How does a small protein grip a helical surface where greasy and charged side chains sit side by side? It has to cover exposed methionine and tyrosine while finding partners for the glutamates and arginine around them. That is the problem posed by this site on a CFEM domain-containing protein from Trichoderma.

The target sequence: MKSFVSTLYITLLTTSVLTVTALDAQTCFEVCSKPAIEEQCPSAAVECTCKNEEFISLLYMCIQRTCQESLNEAEAIHTNMCE

The starting design, a 94-residue minibinder: QKNLFSFLGKSERNRRIVKVNLKRMRKARRGESGEYANGGVPEEDFQFMKEQVQELSKEDLEELLEEIRKNPDYENPRYIEMKEHIESVYKEKQ

Backbone model:
Amino acid sequence: MKSFVSTLYITLLTTSVLTVTALDAQTCFEVCSKPAIEEQCPSAAVECTCKNEEFISLLYMCIQRTCQESLNEAEAIHTNMCE
Amino acid sequence: QKNLFSFLGKSERNRRIVKVNLKRMRKARRGESGEYANGGVPEEDFQFMKEQVQELSKEDLEELLEEIRKNPDYENPRYIEMKEHIESVYKEKQ
């Protein structure tokens, strides 16, 4: 009984390690925007997040490095917020 | 709608990102906590900068070198390393 349960746990852990989950665009945008806001736009004001080159550079660098599969969509979230 | 980066070619966009991160490195001080693991930018950002520099045009590399000349930092080892990397890539593109 214990041996069977232990085998099941090992199998589940191995499967989880082998699966790769891409971040969707909204999650990617949110994950990347928080530290960029804290560093370059602490007020979170739209004037800053839409116009401050330092913020935009940090945001887009994080998206490019972290979220290759949803890159264009995540950057579009930022662009659309500034319309 | 204005997206500052949407009108830029890849090289100029990457140059601006690298320039901002050079500025981050200059603002960073090891003296506050005494420890400076990454020279003012996280390690993953530093390595990504090195990759972006390899994609820059000759002209954008010249602009980065001018930025470094105008704003030197002789104490931050990561800033010195990035300067040397930019110089090396620039030589390769002659």

All structures and binding effects here are inferred by computation, not observed in an experiment. Each round mutates the baseline, the best design so far, and is compared with it.

## Round 1: D45N

In the binder's second helix, D45 rests against the target's M61 and forms a salt bridge with its R65. Can asparagine, similar in shape but neutral, stand in?

Result: D45N ranks worse. N45 keeps the M61 contact and hydrogen-bonds to R65, which in this setting is probably a poor trade for a charge pair.

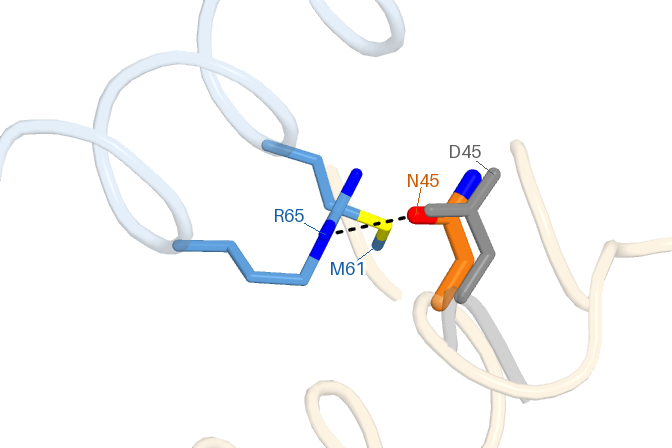
D45N beside target M61 and R65, with the old side chain gray, the new one orange and target residues blue. These views use one predicted model apiece and draw its polar contacts as dashes; a bond that most other predictions lack is treated as absent in the text.

## Round 2: L56V

The binder's L56 lies in a loop and makes no lasting contact with the target. What does a smaller, branched valine do there?

Result: L56V is predicted to strengthen binding and joins the baseline. V56 also stays clear of the target, so contacts do not explain the gain.

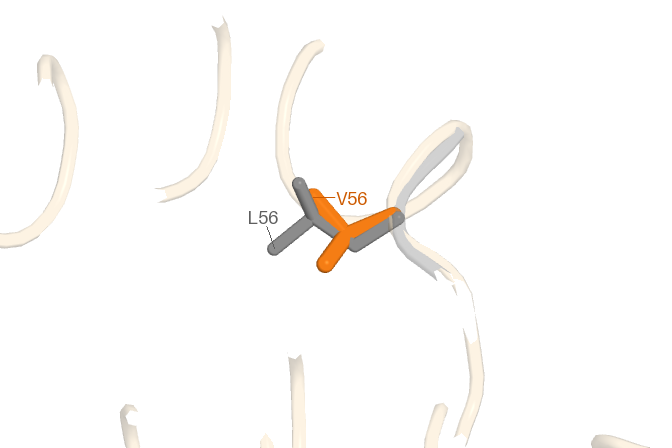
L56V, with no target residue near enough to draw.

## Round 3: D45N

With V56 in place, binder D45 still meets target M61 and R65. How does D45N fare in this background?

Result: It underperforms badly in silico, and the binder can no longer be placed reliably. The lost charge is a plausible cause.

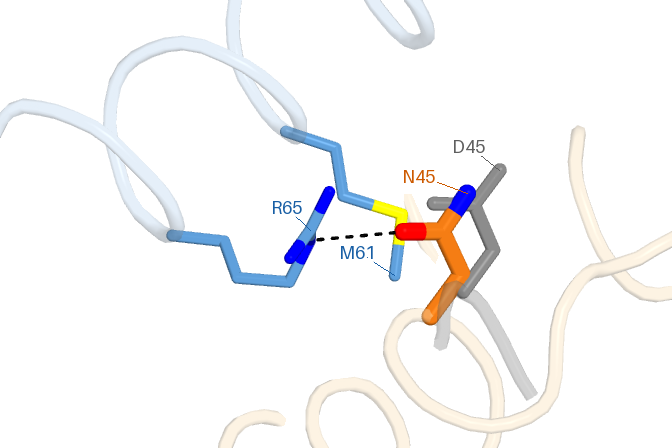
D45N near target M61 and R65.

## Round 4: R16K/D45N/Q52M

R16, in the binder's first helix, pairs with target E53. In the second helix, D45 meets target M61 and R65, while Q52 grazes target M61 and Q64. What if all three change?

Result: The trio is predicted to weaken binding. M52 settles against M61, but K16 lets go of E53 and N45 of R65, and binder K23 loses its bridge to target E54. The lost charge pairs may outweigh the added packing.

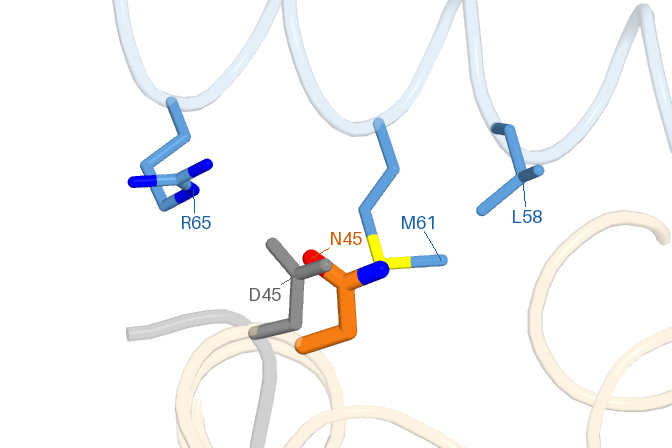
D45N with target L58, M61 and R65.

## Round 5: R16K/K27R/D45N

Binder R16 and D45 bridge to target E53 and R65 respectively, while K27 in the first helix has no regular partner. What comes of swapping both basic residues and neutralizing the acid?

Result: The variant ranks far worse. No trustworthy arrangement of the complex emerges, and since D45N alone does the same, the effect of the other two is unclear.

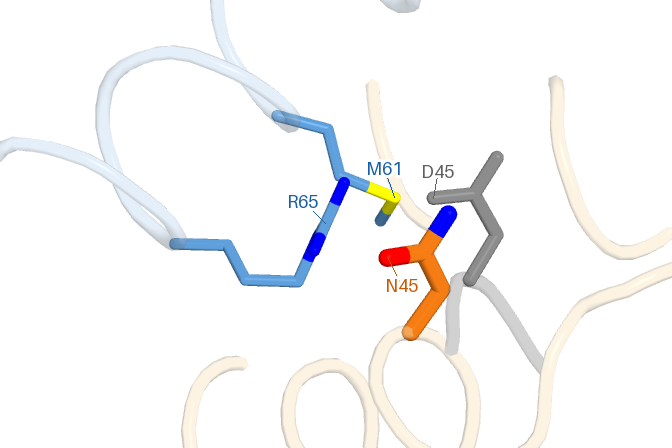
D45N alongside target M61 and R65.

## Round 6: R16Q

Glutamine is long and polar but uncharged. Can it replace binder R16 opposite the target's E53?

Result: R16Q comes out behind in the prediction. The salt bridge becomes a hydrogen bond, and binder R13 gains one to target Q64. A neutral side chain probably offers this acidic patch less attraction.

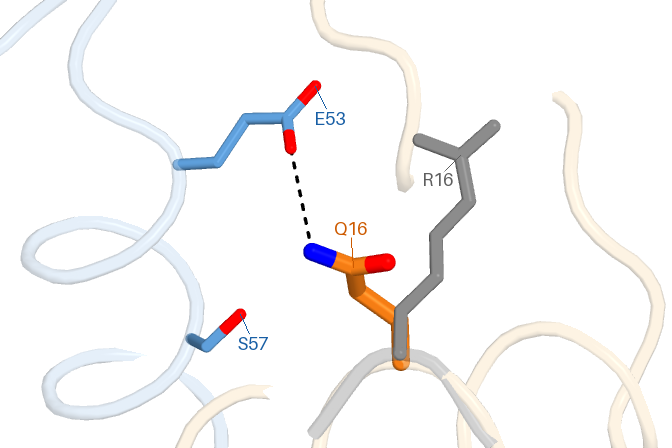
R16Q facing target E53 and S57.

## Round 7: D45N/F46L/H85Q

Binder D45 contacts target M61 and R65, but neither its neighbor F46 nor H85 in the fourth helix holds on to the target. How do the three mutations behave together?

Result: They are predicted to destabilize the complex greatly, leaving no dependable model of the interface. D45N could account for that alone, so we learn little about its companions.

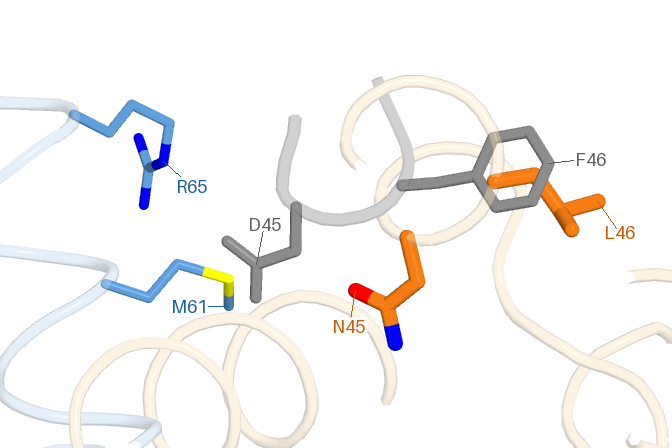
D45N/F46L laid onto the earlier design's pose, with target M61 and R65.

## Round 8: I17M

From the binder's first helix, I17 presses against the target's S57 and M61. Does a longer, more flexible methionine suit that spot?

Result: I17M underperforms in silico. M17 reaches to target Y60 and Q64 instead, and binder N3 loses its hydrogen bond to Y60. Isoleucine's compact, branched shape seems to fit better.

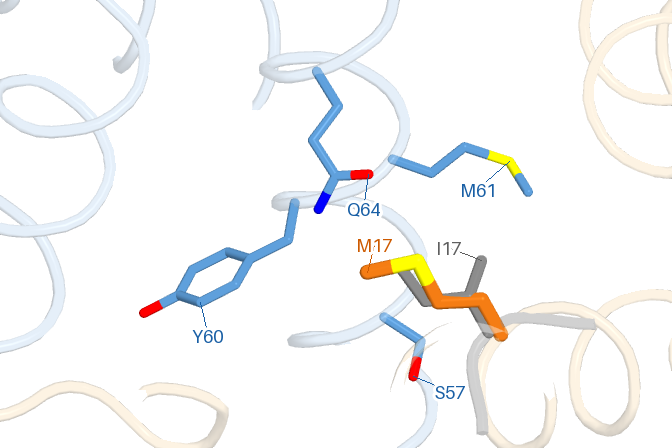
I17M among target S57, Y60, M61 and Q64.

## Round 9: I17A

Alanine favors helices and carries only a methyl group. What happens when it replaces binder I17 over target S57 and M61?

Result: I17A ranks far worse. A17 only brushes S57 and loses M61, although binder V20 and K23 pick up packing nearby. Together with I17M, this suggests the position needs nonpolar bulk of a particular shape.

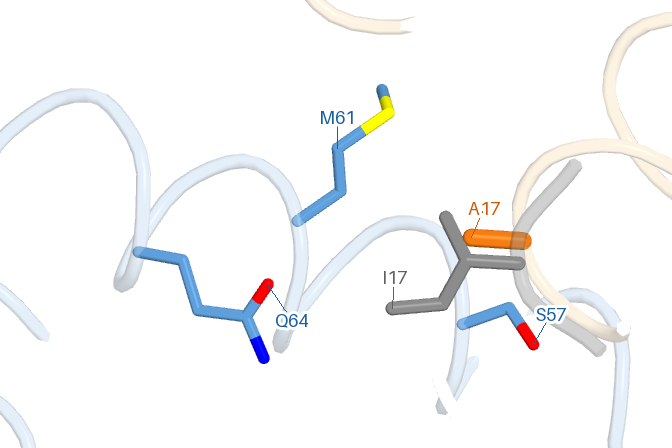
I17A beside target S57, M61 and Q64.

## Round 10: R16V/V20T/Y36S

Binder R16 pairs with target E53, and V20, a turn along the helix, lies against target E53, E54 and S57. Y36, in a binder loop, skims target E39. What follows from shrinking two side chains and giving position 20 a hydroxyl?

Result: Binding is predicted to weaken. V16 touches E53 without a charge pair, T20 hydrogen-bonds to S57, and S36 has no steady partner. The new bond may not repay the lost bridge, though no mutation is isolated.

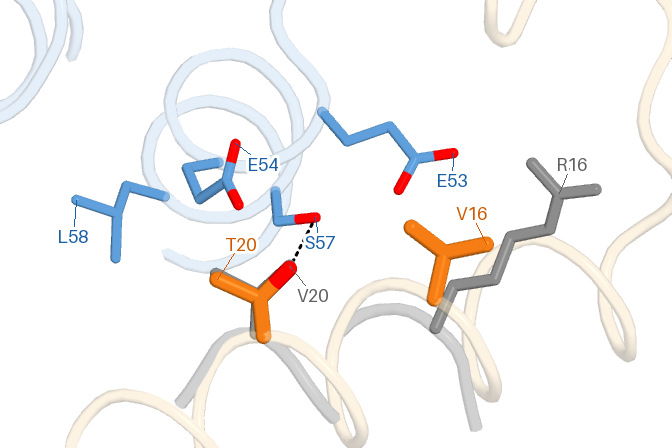
R16V/V20T with target E53, E54, S57 and L58.

## Round 11: F48W

F48, in the binder's second helix, lies across the target's M61, Q64 and R65. Does a bigger aromatic ring make a difference?

Result: F48W ranks about the same, and the baseline keeps phenylalanine. W48 touches the same residues, so its extra surface apparently finds nothing more to grip.

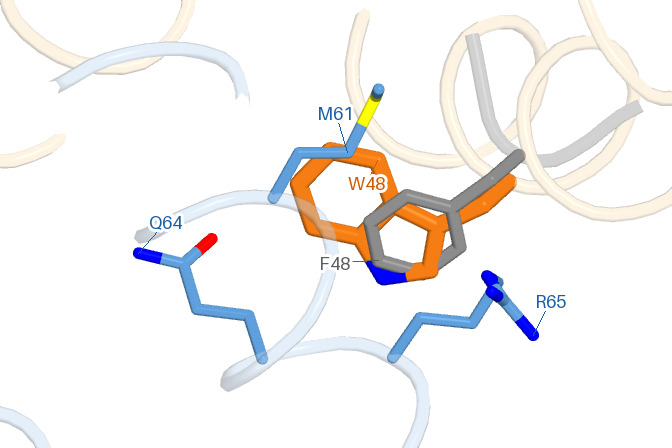
F48W over target M61, Q64 and R65.

## Round 12: D45Y

Tyrosine offers a ring that can pack against methionine or arginine. Could it take over binder D45's contacts with target M61 and R65?

Result: D45Y comes out far behind in the prediction, with no reliable placement on the target. It removes the charge and adds considerable bulk, and either could contribute.

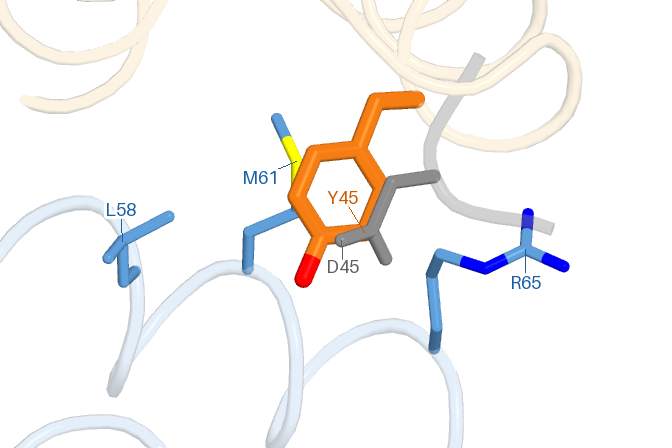
D45Y near target L58, M61 and R65.

## Round 13: R16K/P42S/F48T

Binder R16 bridges to target E53, loop residue P42 has no stable contact, and F48 covers target M61, Q64 and R65. How do lysine, serine and threonine compare?

Result: The combination ranks worse. K16 keeps the bridge this time, while T48 retains M61 and Q64 but loses R65, which S42 only grazes. Reduced coverage may matter in this background, but the three effects cannot be separated.

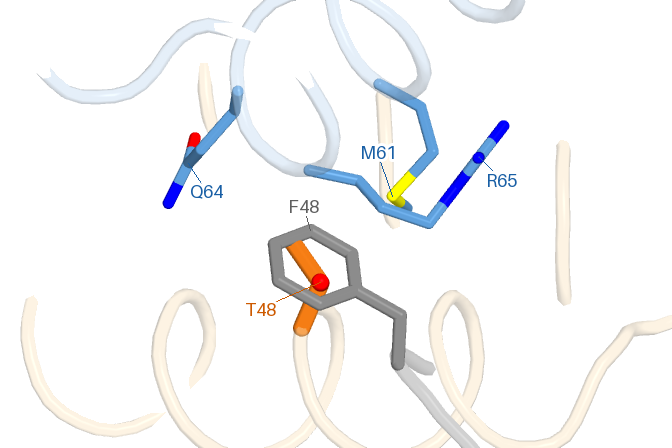
F48T beside target M61, Q64 and R65.

## Round 14: R13H

R13 extends from the binder's first helix to form a salt bridge with the target's E75. Will histidine serve?

Result: R13H is predicted to weaken binding sharply, and the bound arrangement becomes uncertain. Shorter and mostly neutral, histidine probably lacks both the reach and the charge to hold E75.

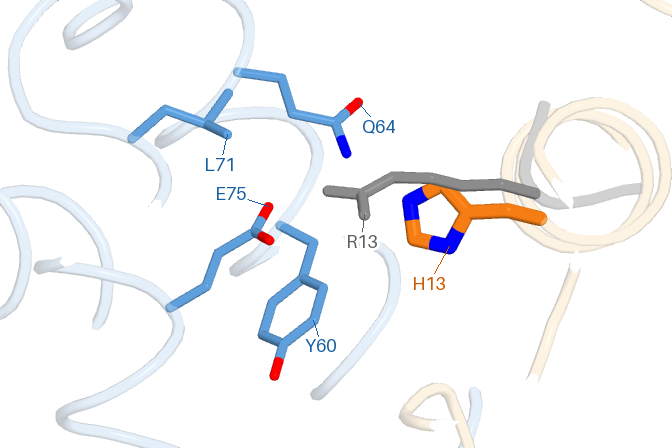
R13H with target Y60, Q64, L71 and E75.

## Round 15: F48H

Histidine preserves a flat ring where binder F48 meets target M61, Q64 and R65, and adds polar nitrogens. How does that exchange play out?

Result: F48H underperforms in silico, even though H48 keeps those neighbors and hydrogen-bonds to Q64. Pulling a polar ring away from water may cost more than the bond returns.

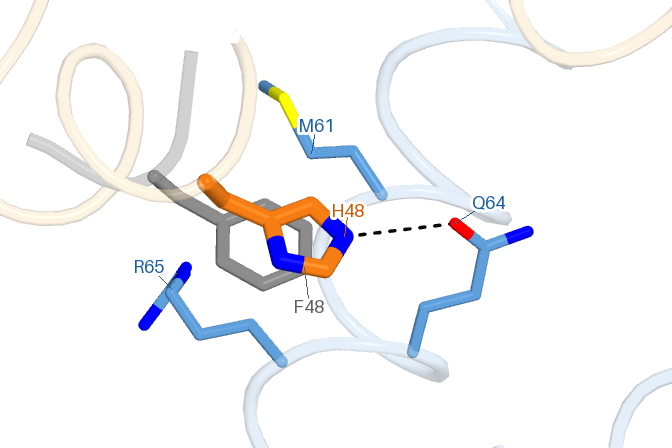
F48H against target M61, Q64 and R65.

## Round 16: D45N/F48T/Q52M

These positions line one face of the binder's second helix. D45 meets target M61 and R65, F48 covers both plus target Q64, and Q52 grazes M61 and Q64. What if the whole stripe changes at once?

Result: The variant outperforms the baseline in silico, and all three mutations carry forward. Each new side chain touches M61, with N45 also hydrogen-bonding to R65 and M52 leaning on Q64. Farther away, binder Q1 and K2 gain backbone hydrogen bonds to target C82, while binder R16 and K23 lose their salt bridges.

Each mutation has appeared in a losing design, so the benefit seems to depend on the combination. Perhaps the small threonine lets methionine and the helix settle differently around M61, making the charge at position 45 less important.

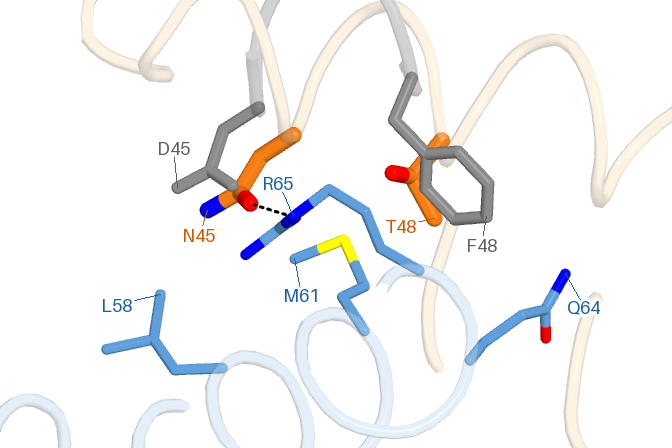
D45N/F48T with target L58, M61, Q64 and R65.

## Round 17: V20I/R24G/K27R

Along the new baseline's first helix, V20 touches target E53, E54 and S57, R24 pairs with target E39, and K27 now pairs with target E54. What do two larger side chains and a glycine bring?

Result: The design ranks far worse. R27 preserves its bridge, but I20 loses E54, G24 loses E39, and binder L4 slips off the target. R24G is a reasonable suspect, since glycine removes the charge and tends to loosen helices, but it is not tested alone.

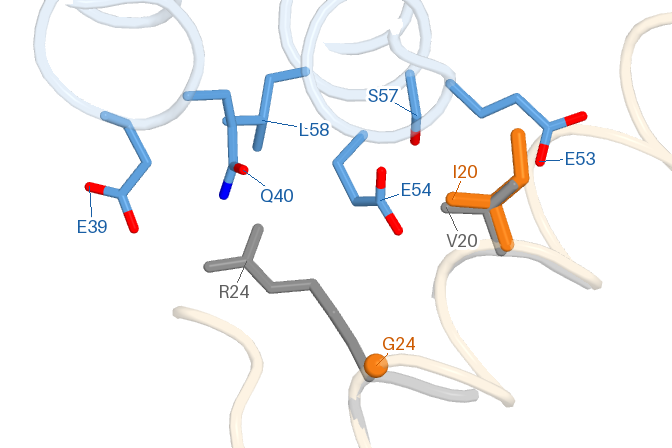
V20I/R24G with target E39, Q40, E53, E54, S57 and L58.

## Round 18: L4E/R29A/M82I

In the binder's opening loop, L4 makes a backbone hydrogen bond with target C50 and rests against target K51. Binder R29 and M82, in the first and fourth helices, have no lasting target contacts. How does an acid near K51 fare alongside these two other changes?

Result: The set is predicted to destabilize the complex. E4 finds no steady partner, and binder Q1 and K2 lose their backbone bonds to target C82. Glutamate may prefer water and draw the loop away, though the other mutations could act indirectly.

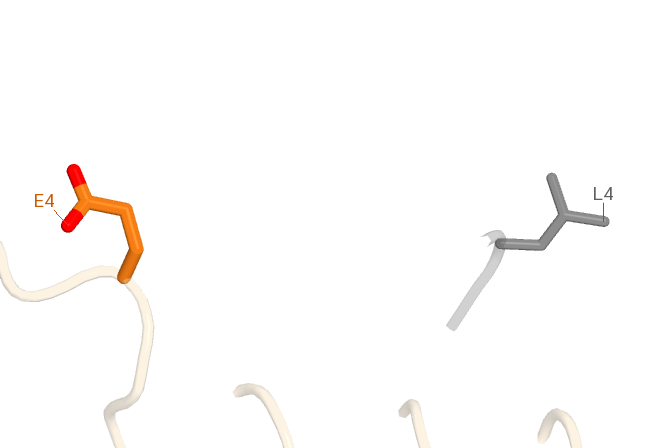
L4E, with the old binder laid onto the new pose and no target residue near enough to draw.

## What this target wants

The best design overall comes from round 16 and carries D45N/F48T/Q52M/L56V. It ranks far better than the start, and its interface is predicted with confidence.

The final sequence: QKNLFSFLGKSERNRRIVKVNLKRMRKARRGESGEYANGGVPEENFQTMKEMVQEVSKEDLEELLEEIRKNPDYENPRYIEMKEHIESVYKEKQ

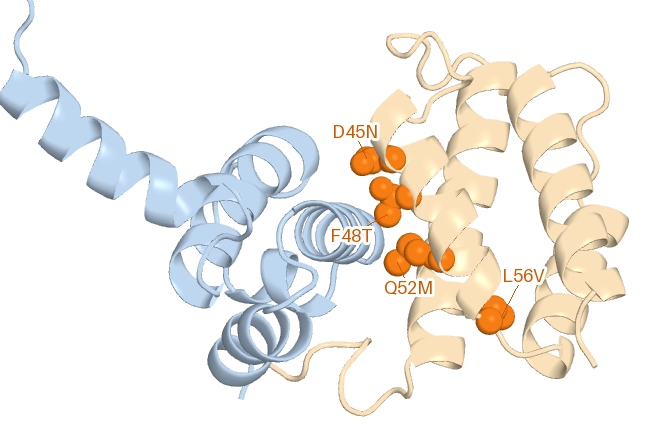
The final complex, with the target pale blue, the binder pale orange and side chains that differ from the start as orange spheres.

The predictions favor nonpolar cover for the target's M61. From the binder's first helix, that means isoleucine at position 17 over methionine or alanine. On the second helix, positions 45, 48 and 52 are best treated as a unit, with N45, T48 and M52 the preferred set. While F48 remains, aspartate is favored at 45, and the ring can become tryptophan without a predicted penalty, unlike histidine.

Around that center, the models favor long, positive side chains facing the target's glutamates. Binder R13 opposite target E75 has the clearest support, while the case for R24 opposite target E39 rests on a combined mutation. Arginine also beats glutamine at binder position 16, although its bridge is absent from the final model.

At the edge, the favored design lays its opening loop along the target, with backbone bonds to target C50 and C82, L4 against target K51, and N3 and F5 meeting target Y60. Binder V56 is worth keeping too, for reasons the contacts do not reveal. Above all, the predictions advise against trimming I17, shortening and neutralizing R13, or replacing D45 without reshaping its neighbors.